User: The target is a thioesterase, with this sequence: MTHEPTASGAVDERLSDRGTGELATKMGMEITELSAERAVGSIPVEGNRQPVGLLHGGAYVVLAESLGSMAANVHAGPGRYAVGIELSASHSRSATSGRVTGTCTAIHLGGTLTTHEIVLTDDEGRRCSTVRITNMIRERR

The starting minibinder is: RRRLEVEAEPDEANDRVIVRVKGPKPSELARLVLVSAKVPGVKDVTVAPDADGNTATITIRRKAR

Expert: All structures and changes in binding here are predicted, not measured.

User: The first design makes Glu7Asp and Asp44Glu in the binder. Glu7 has no steady target contact, while Asp44, on strand 3, grazes target Leu34 and Ser35. Is predicted binding weaker than at the start, or stronger?

Expert: Weaker, most likely, so the starting design remains the running best. The variant has no reliable placement on the target. Both changes keep their charge and alter only length, and the old contacts don't explain the loss.

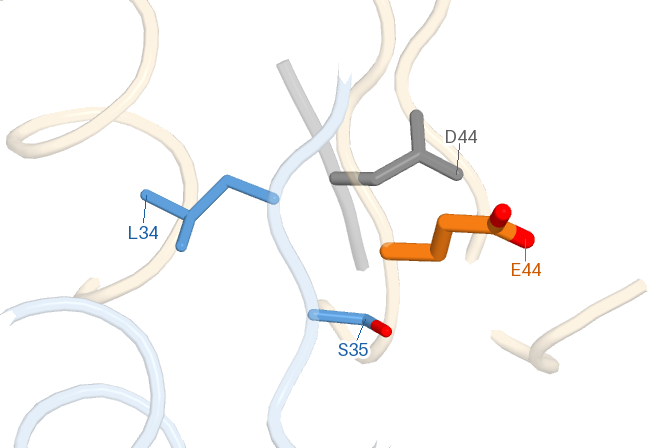
Asp44Glu is shown near target Leu34 and Ser35, with the old side chain gray, the new one orange and target residues blue. In every panel, a dashed line is a polar contact in that particular model; the text goes by what most predictions agree on, which may be fewer bonds.

User: Next come Arg1His and Ala37Gly. Binder Arg1 holds no lasting contact, and Ala37, on the helix, rests against target Leu34 and Val74. Is this variant predicted to bind worse than the running best?

Expert: Yes, worse, and its bound position is uncertain. Glycine removes a methyl group from a hydrophobic contact and tends to loosen helices, which may be the cause, though its effect isn't isolated.

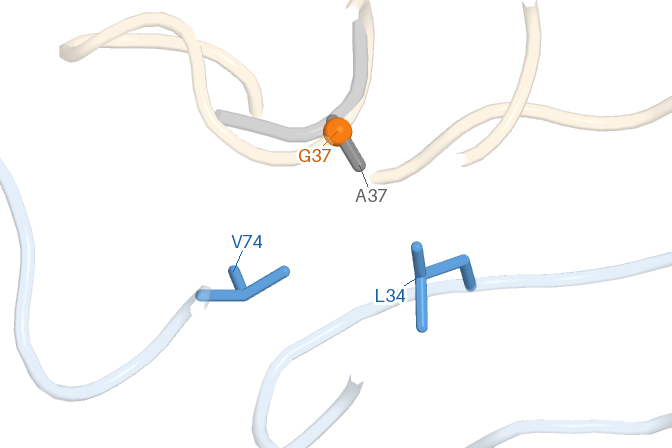
Ala37Gly is overlaid on the earlier pose beside target Leu34 and Val74.

User: Ala8Leu changes a binder residue with no steady contact, and Ala37Lys replaces that same alanine against target Leu34 and Val74. Assess whether they damage predicted binding.

Expert: They do; predicted binding suffers badly, and no convincing complex emerges. A long, charged lysine probably fits poorly where a methyl group meets two nonpolar side chains.

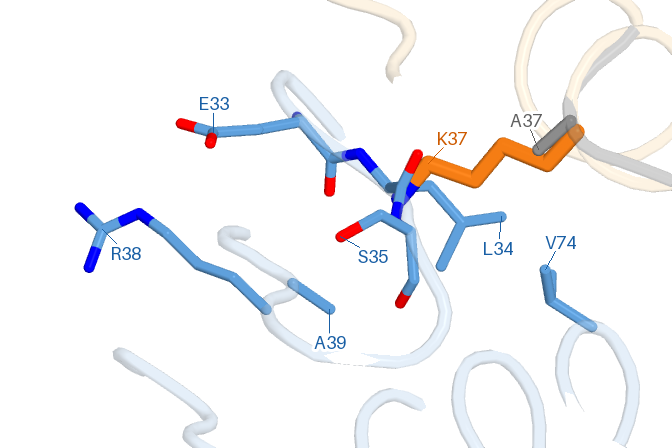
Ala37Lys is overlaid on the earlier pose among target residues including Glu33, Leu34, Arg38 and Val74.

User: What about Arg1Glu, Val19Gln and Lys43Asn? Of these binder residues, only Lys43 reaches the target, brushing its Ser35. Is the variant worth synthesizing if my goal is tighter binding?

Expert: No, it is predicted to bind far worse, with no settled pose. A polar glutamine on strand 2 might disturb the binder's fold, but the contacts offer little explanation.

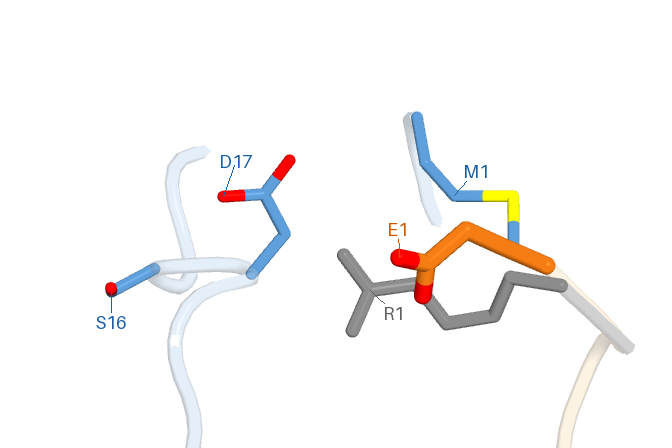
Arg1Glu is overlaid on the earlier pose near target Met1, Ser16 and Asp17.

User: Take Arg1Ile and Val45Ile. Binder Arg1 is unengaged, while Val45 on strand 3 shares a backbone hydrogen bond with target Leu34. Are they expected to make this a better binder?

Expert: No, a worse one, in a prediction that leaves the docking unresolved. Isoleucine can make the same backbone bond, so if it is responsible, its extra bulk may be the trouble.

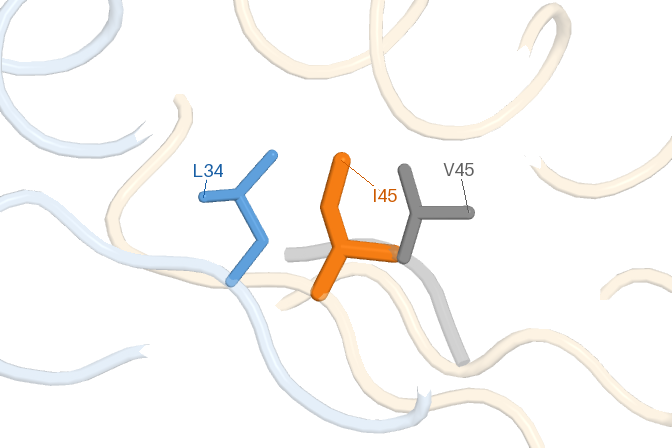
Val45Ile is shown beside target Leu34.

User: Ser27Ala and Val35Ala both fall on the binder's helix. Ser27 lies against target Thr25, and Val35 just reaches target Ser16. Do they give better predicted affinity than the running best has?

Expert: No, much poorer predicted affinity, and no dependable contacts to examine. Trimming both side chains may remove small supports for the helix, though I can't say which matters.

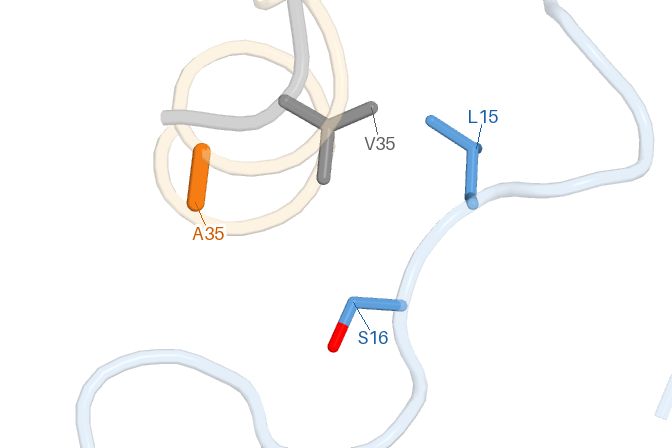
Val35Ala is overlaid on the earlier pose near target Leu15 and Ser16.

User: Arg2Leu is in the binder's opening loop and Pro10Asp on strand 1, and neither original residue steadily touches the target. Would this variant bind weaker than the running best, or stronger?

Expert: Much weaker, according to the prediction, which finds no clear binding mode. The contacts don't account for it.

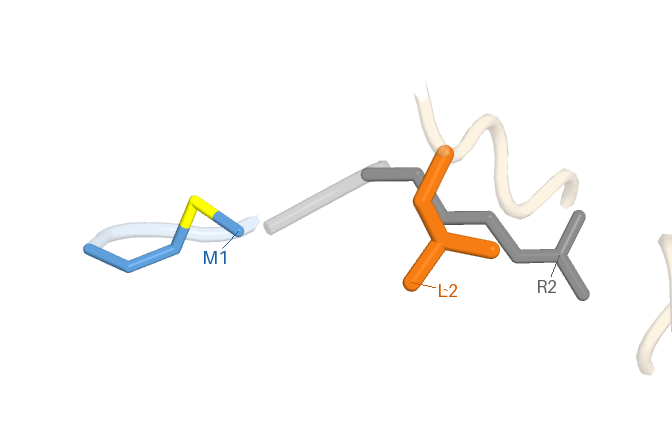
Arg2Leu is overlaid on the earlier pose near target Met1.

User: Arg1Glu and Arg3Trp replace two arginines in that loop, both without a stable target partner. Is this variant computed to bind worse than the running best?

Expert: Yes, worse, with its placement in doubt. The binder loses positive charge, which could matter, but no specific contact explains the result.

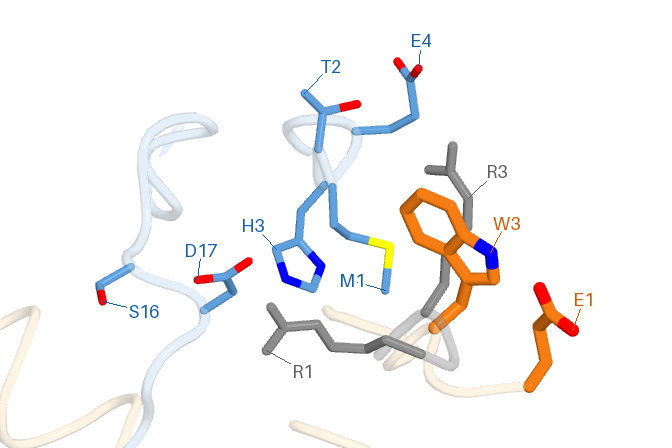
Arg1Glu and Arg3Trp are overlaid on the earlier pose near target Met1 through Glu4, Ser16 and Asp17.

User: Now consider Lys25Arg and Ala30Met. Binder Lys25 sits in a loop without steady contact, and Ala30, on the helix, meets target Thr20 and Ile31. Assess whether these damage predicted binding.

Expert: They don't; predicted binding improves, and this becomes the running best. Met30 nestles against target Ala24, Met29 and Ile31, while Arg25 grazes target Asp17. The binder shifts, and its Asp44 ends up near the like-charged target Glu33. Methionine's long, flexible side chain probably fills a hydrophobic patch better than alanine, although the two changes aren't tested separately.

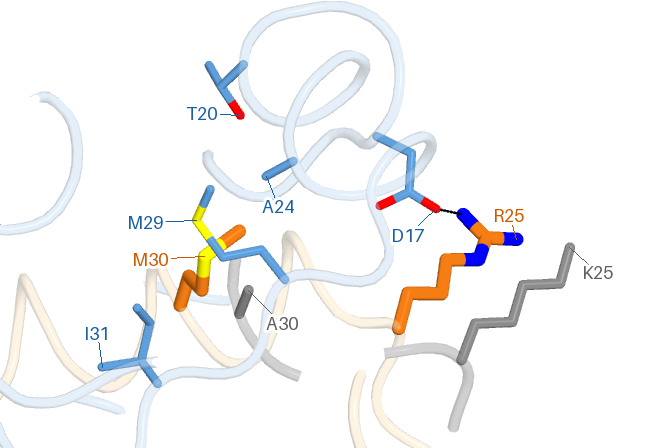
Ala30Met and Lys25Arg are shown with target Asp17, Thr20, Ala24, Met29 and Ile31.

User: On that new base come Leu4Val, Ser27Thr and Thr46Ala. Binder Leu4 now leans on target Val11, Ser27 skims target Ser16 and Thr25, and Thr46 contacts target Glu33. Is this one worth making for tighter binding?

Expert: No, it is expected to bind far worse, and it lacks a trustworthy pose. Shortening residues 4 and 46 may cost packing, and threonine's branching suits a helix poorly. Any of the three could contribute.

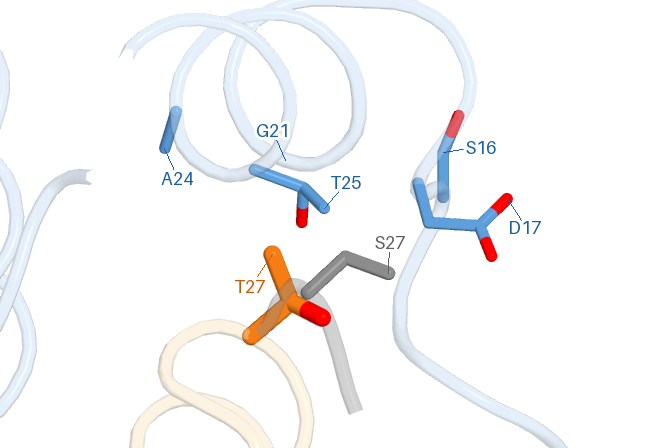
Ser27Thr is shown with target Ser16, Asp17, Gly21, Ala24 and Thr25.

User: Another design has Glu28Ser, Arg31Phe and Val47Ile. Binder Glu28 has no regular partner, Arg31 lies on target Leu15 and Thr20, and Val47 both packs and pairs backbones with target Thr32. Does the prediction make this a better binder?

Expert: No, a much worse one, with no well-defined complex predicted. A rigid ring at 31 or extra bulk at 47 might crowd the interface, and serine could weaken the helix.

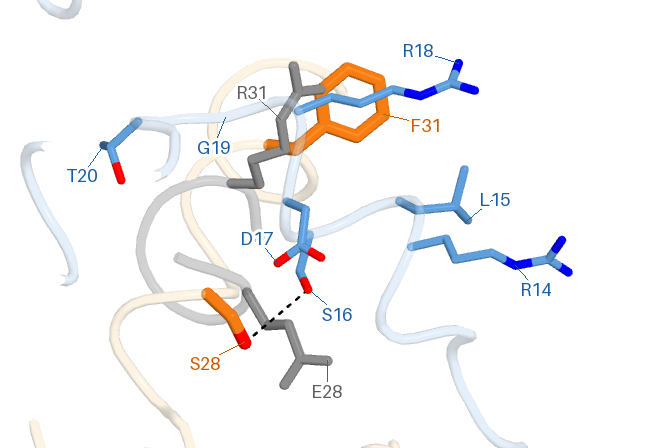
Arg31Phe and Glu28Ser are shown along target Arg14 through Thr20.

User: Ser36Asn and Ala37Ile are neighbors on the binder's helix. Ser36 makes no steady contact, and Ala37 still meets target Leu34 and Val74. Do they give better modelled affinity than the running best has?

Expert: No, far poorer modelled affinity, and the binder finds no definite seat. Designs with glycine, lysine and isoleucine at 37 all lose. Each carries a second change, but together they suggest a tight spot that suits small, helix-friendly alanine.

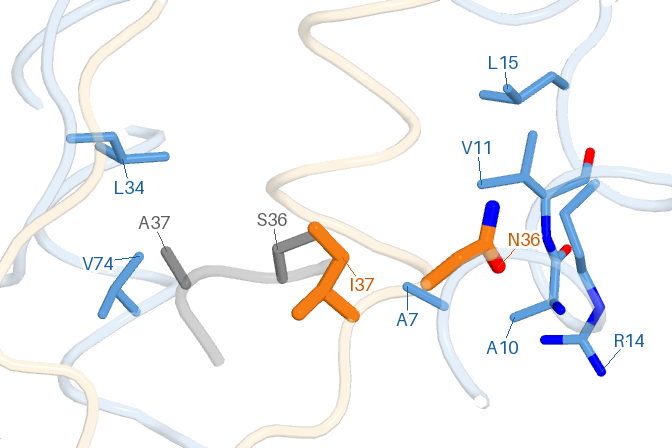
Ala37Ile and Ser36Asn are overlaid on the earlier pose near target residues including Val11, Leu15, Leu34 and Val74.

User: Glu7Ile on strand 1 and Glu28Leu on the helix replace binder glutamates with no lasting target contact. Would you expect weaker binding than the running best, or stronger?

Expert: Far weaker, most likely, and the predicted arrangement is unreliable. The contacts don't say why, though greasy side chains may be unwelcome if these positions face water.

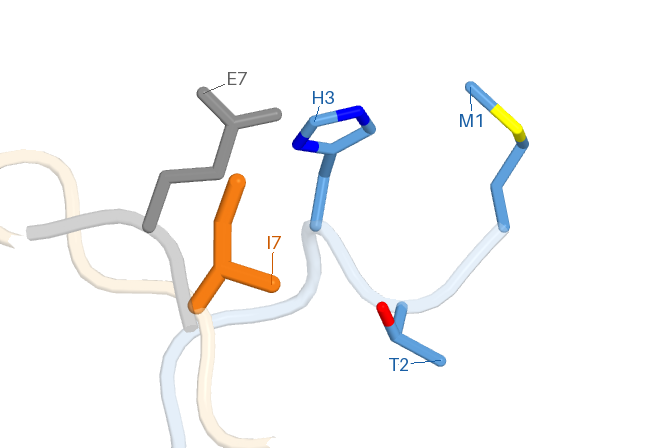
Glu7Ile is shown near target Met1, Thr2 and His3.

User: Next are Leu4Ile, Glu28Gln and Val45Asn. Binder Leu4 touches target Val11, Glu28 is unengaged, and Val45 has its backbone bond to target Leu34. Is predicted binding worse than for the running best?

Expert: Yes, far worse, without a credible docked structure. Asparagine favors strands less than valine does, so it may unsettle the pairing with the target, though the other changes could share the blame.

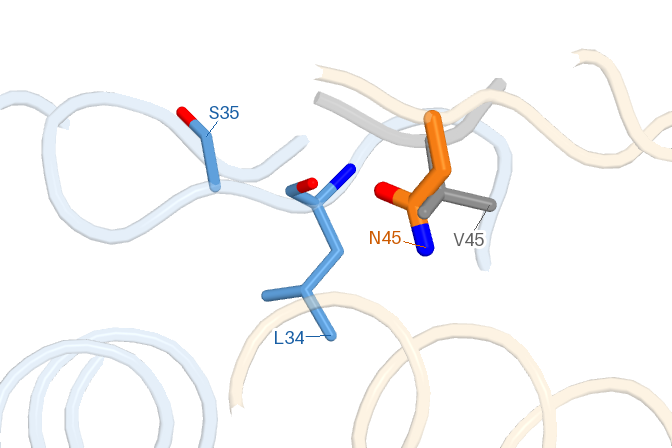
Val45Asn is overlaid on the earlier pose beside target Leu34 and Ser35.

User: Ser27Asp comes with Val45Arg. Binder Ser27 lightly touches target Ser16 and Thr25, and Val45 pairs with target Leu34. Assess whether these damage computed binding.

Expert: They do; computed binding suffers heavily, and no firm pose remains. Both put charge near uncharged target residues. With isoleucine, asparagine and arginine all appearing in losing designs, position 45 may need valine's compact, nonpolar shape.

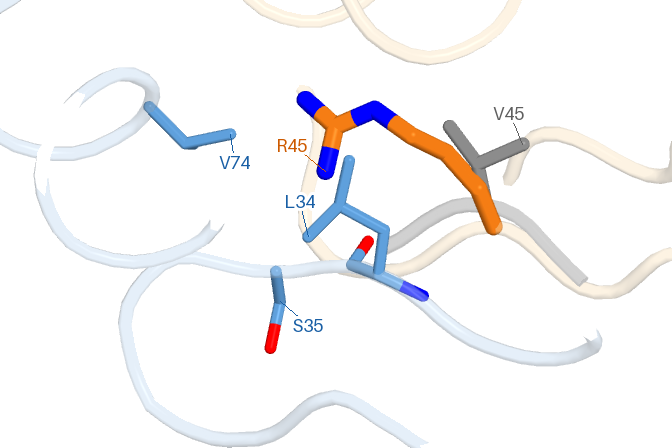
Val45Arg is overlaid on the earlier pose near target Leu34, Ser35 and Val74.

User: How about Leu4Ile, Glu9Thr and Leu34Tyr? Binder Leu4 rests on target Val11, Glu9 has no steady contact, and the binder's Leu34, on the helix, meets the target's Leu34 and Met70. Is it worth synthesizing for tighter binding?

Expert: Yes, likely worth it: predicted binding is far better, making this the running best. Tyr34 keeps both contacts and adds target Asn73, although binder Ala37 loses target Val74. Ile4 brushes target Gly9, Ala10 and Val11, and Thr9 grazes target Pro5. Tyrosine plausibly preserves the hydrophobic packing while extending a polar tip toward the asparagine, but it can't take sole credit. Leu4Ile also appears in a losing design, so it guarantees nothing.

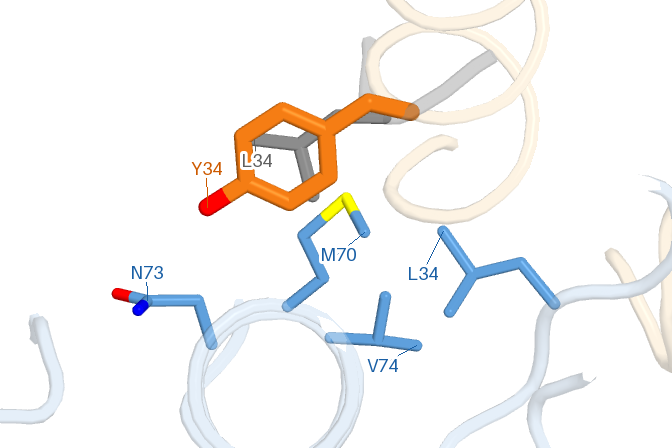
Binder Leu34Tyr is shown with target Leu34, Met70, Asn73 and Val74.

User: Building on that, Arg31Ala and Val33Ala shorten two binder helix residues. Arg31 now contacts target Ser16, and Val33 sits against target Ile31 and Leu34. Do they give better predicted affinity than the running best has?

Expert: Yes, better predicted affinity, so both carry forward. Ala31 only skims target Leu15 and Ser16, as Ala33 does target Ile31 and Leu34. Elsewhere, binder Tyr34 and Ala37 gain packing with target Val74, and Val35 with target Leu15, while Thr46 loses target Glu33. Smaller side chains may let the helix settle so that their neighbors fit more closely.

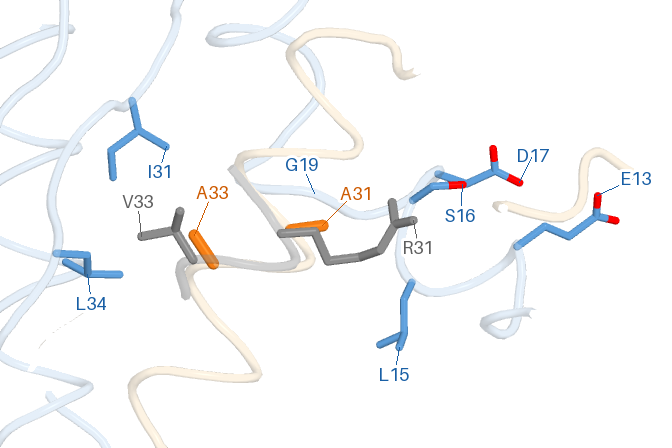
Arg31Ala and Val33Ala are shown with target residues including Leu15, Ser16, Ile31 and Leu34.

User: Consider Asp15Asn, Lys38Arg and Asp44Arg. Binder Asp15 on strand 2 has no steady contact, Lys38 on the helix lies against target Val74, and Asp44 grazes target Leu34 and Ser35. Are they predicted to make a better binder?

Expert: No, predicted binding is about the same, so the running best stands. Arg38 keeps target Val74 and hydrogen bonds to the backbone of target Asn73, Gly77 and Arg80. Binder Arg44 and Thr46 now meet target Glu33, Asn15 stays unengaged, and Tyr34 loses target Val74. That loss, or the cost of stripping water from polar groups, may offset the new bonds.

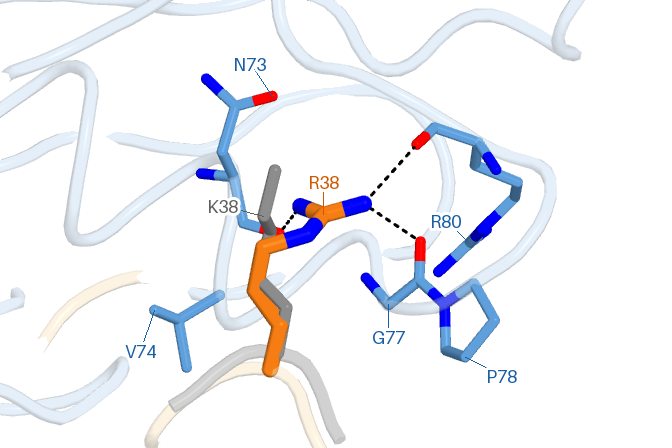
Lys38Arg is shown with target Asn73, Val74, Gly77, Pro78 and Arg80.

User: Which design is best overall?

Expert: The one carrying Leu4Ile, Glu9Thr, Lys25Arg, Ala30Met, Arg31Ala, Val33Ala and Leu34Tyr. It is predicted to bind far better than the start, with a confidently modelled interface.

Its sequence is: RRRIEVEATPDEANDRVIVRVKGPRPSELMALAYVSAKVPGVKDVTVAPDADGNTATITIRRKAR

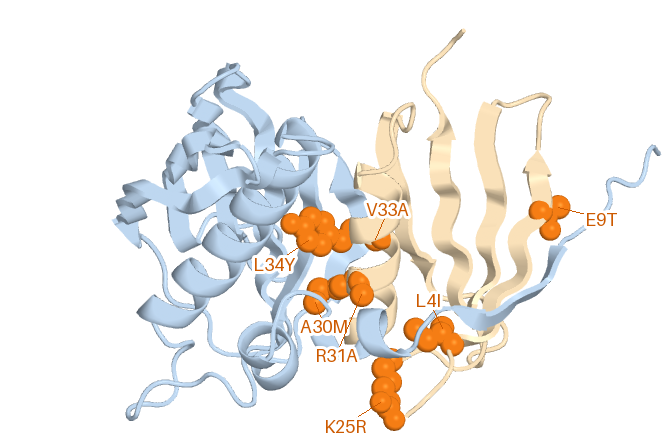
The whole final complex is shown with the target pale blue, the binder pale orange and side chains that differ from the start as orange spheres.

User: What does this target want from a binder?

Expert: The predictions favor a helix that mixes large and small side chains. On the binder, that means flexible, hydrophobic Met30 against target Thr20, Met29, Glu30 and Ile31, and aromatic Tyr34 against target Leu34, Met70, Asn73 and Val74, with alanines at 31, 33 and 37. Binder Pro26, Leu32, Val35 and Lys38 add packing on target Glu30, Val11, Leu15 and Val74, respectively.

They also favor backbone pairing along two strands, which probably calls for strand-compatible residues. Binder Val45 and Val47 bond to target Leu34 and Thr32, while binder Ile4, Val6 and Ala8 bond to target Val11, Gly9 and Ala7, with binder Arg3 resting on target Ala10.

They argue against replacing binder Ala37 or Val45, assuming that extra hydrogen bonds must help, or treating positions without contacts as free to change. Since every design combines changes, the predictions support these residues as a set more firmly than any one alone.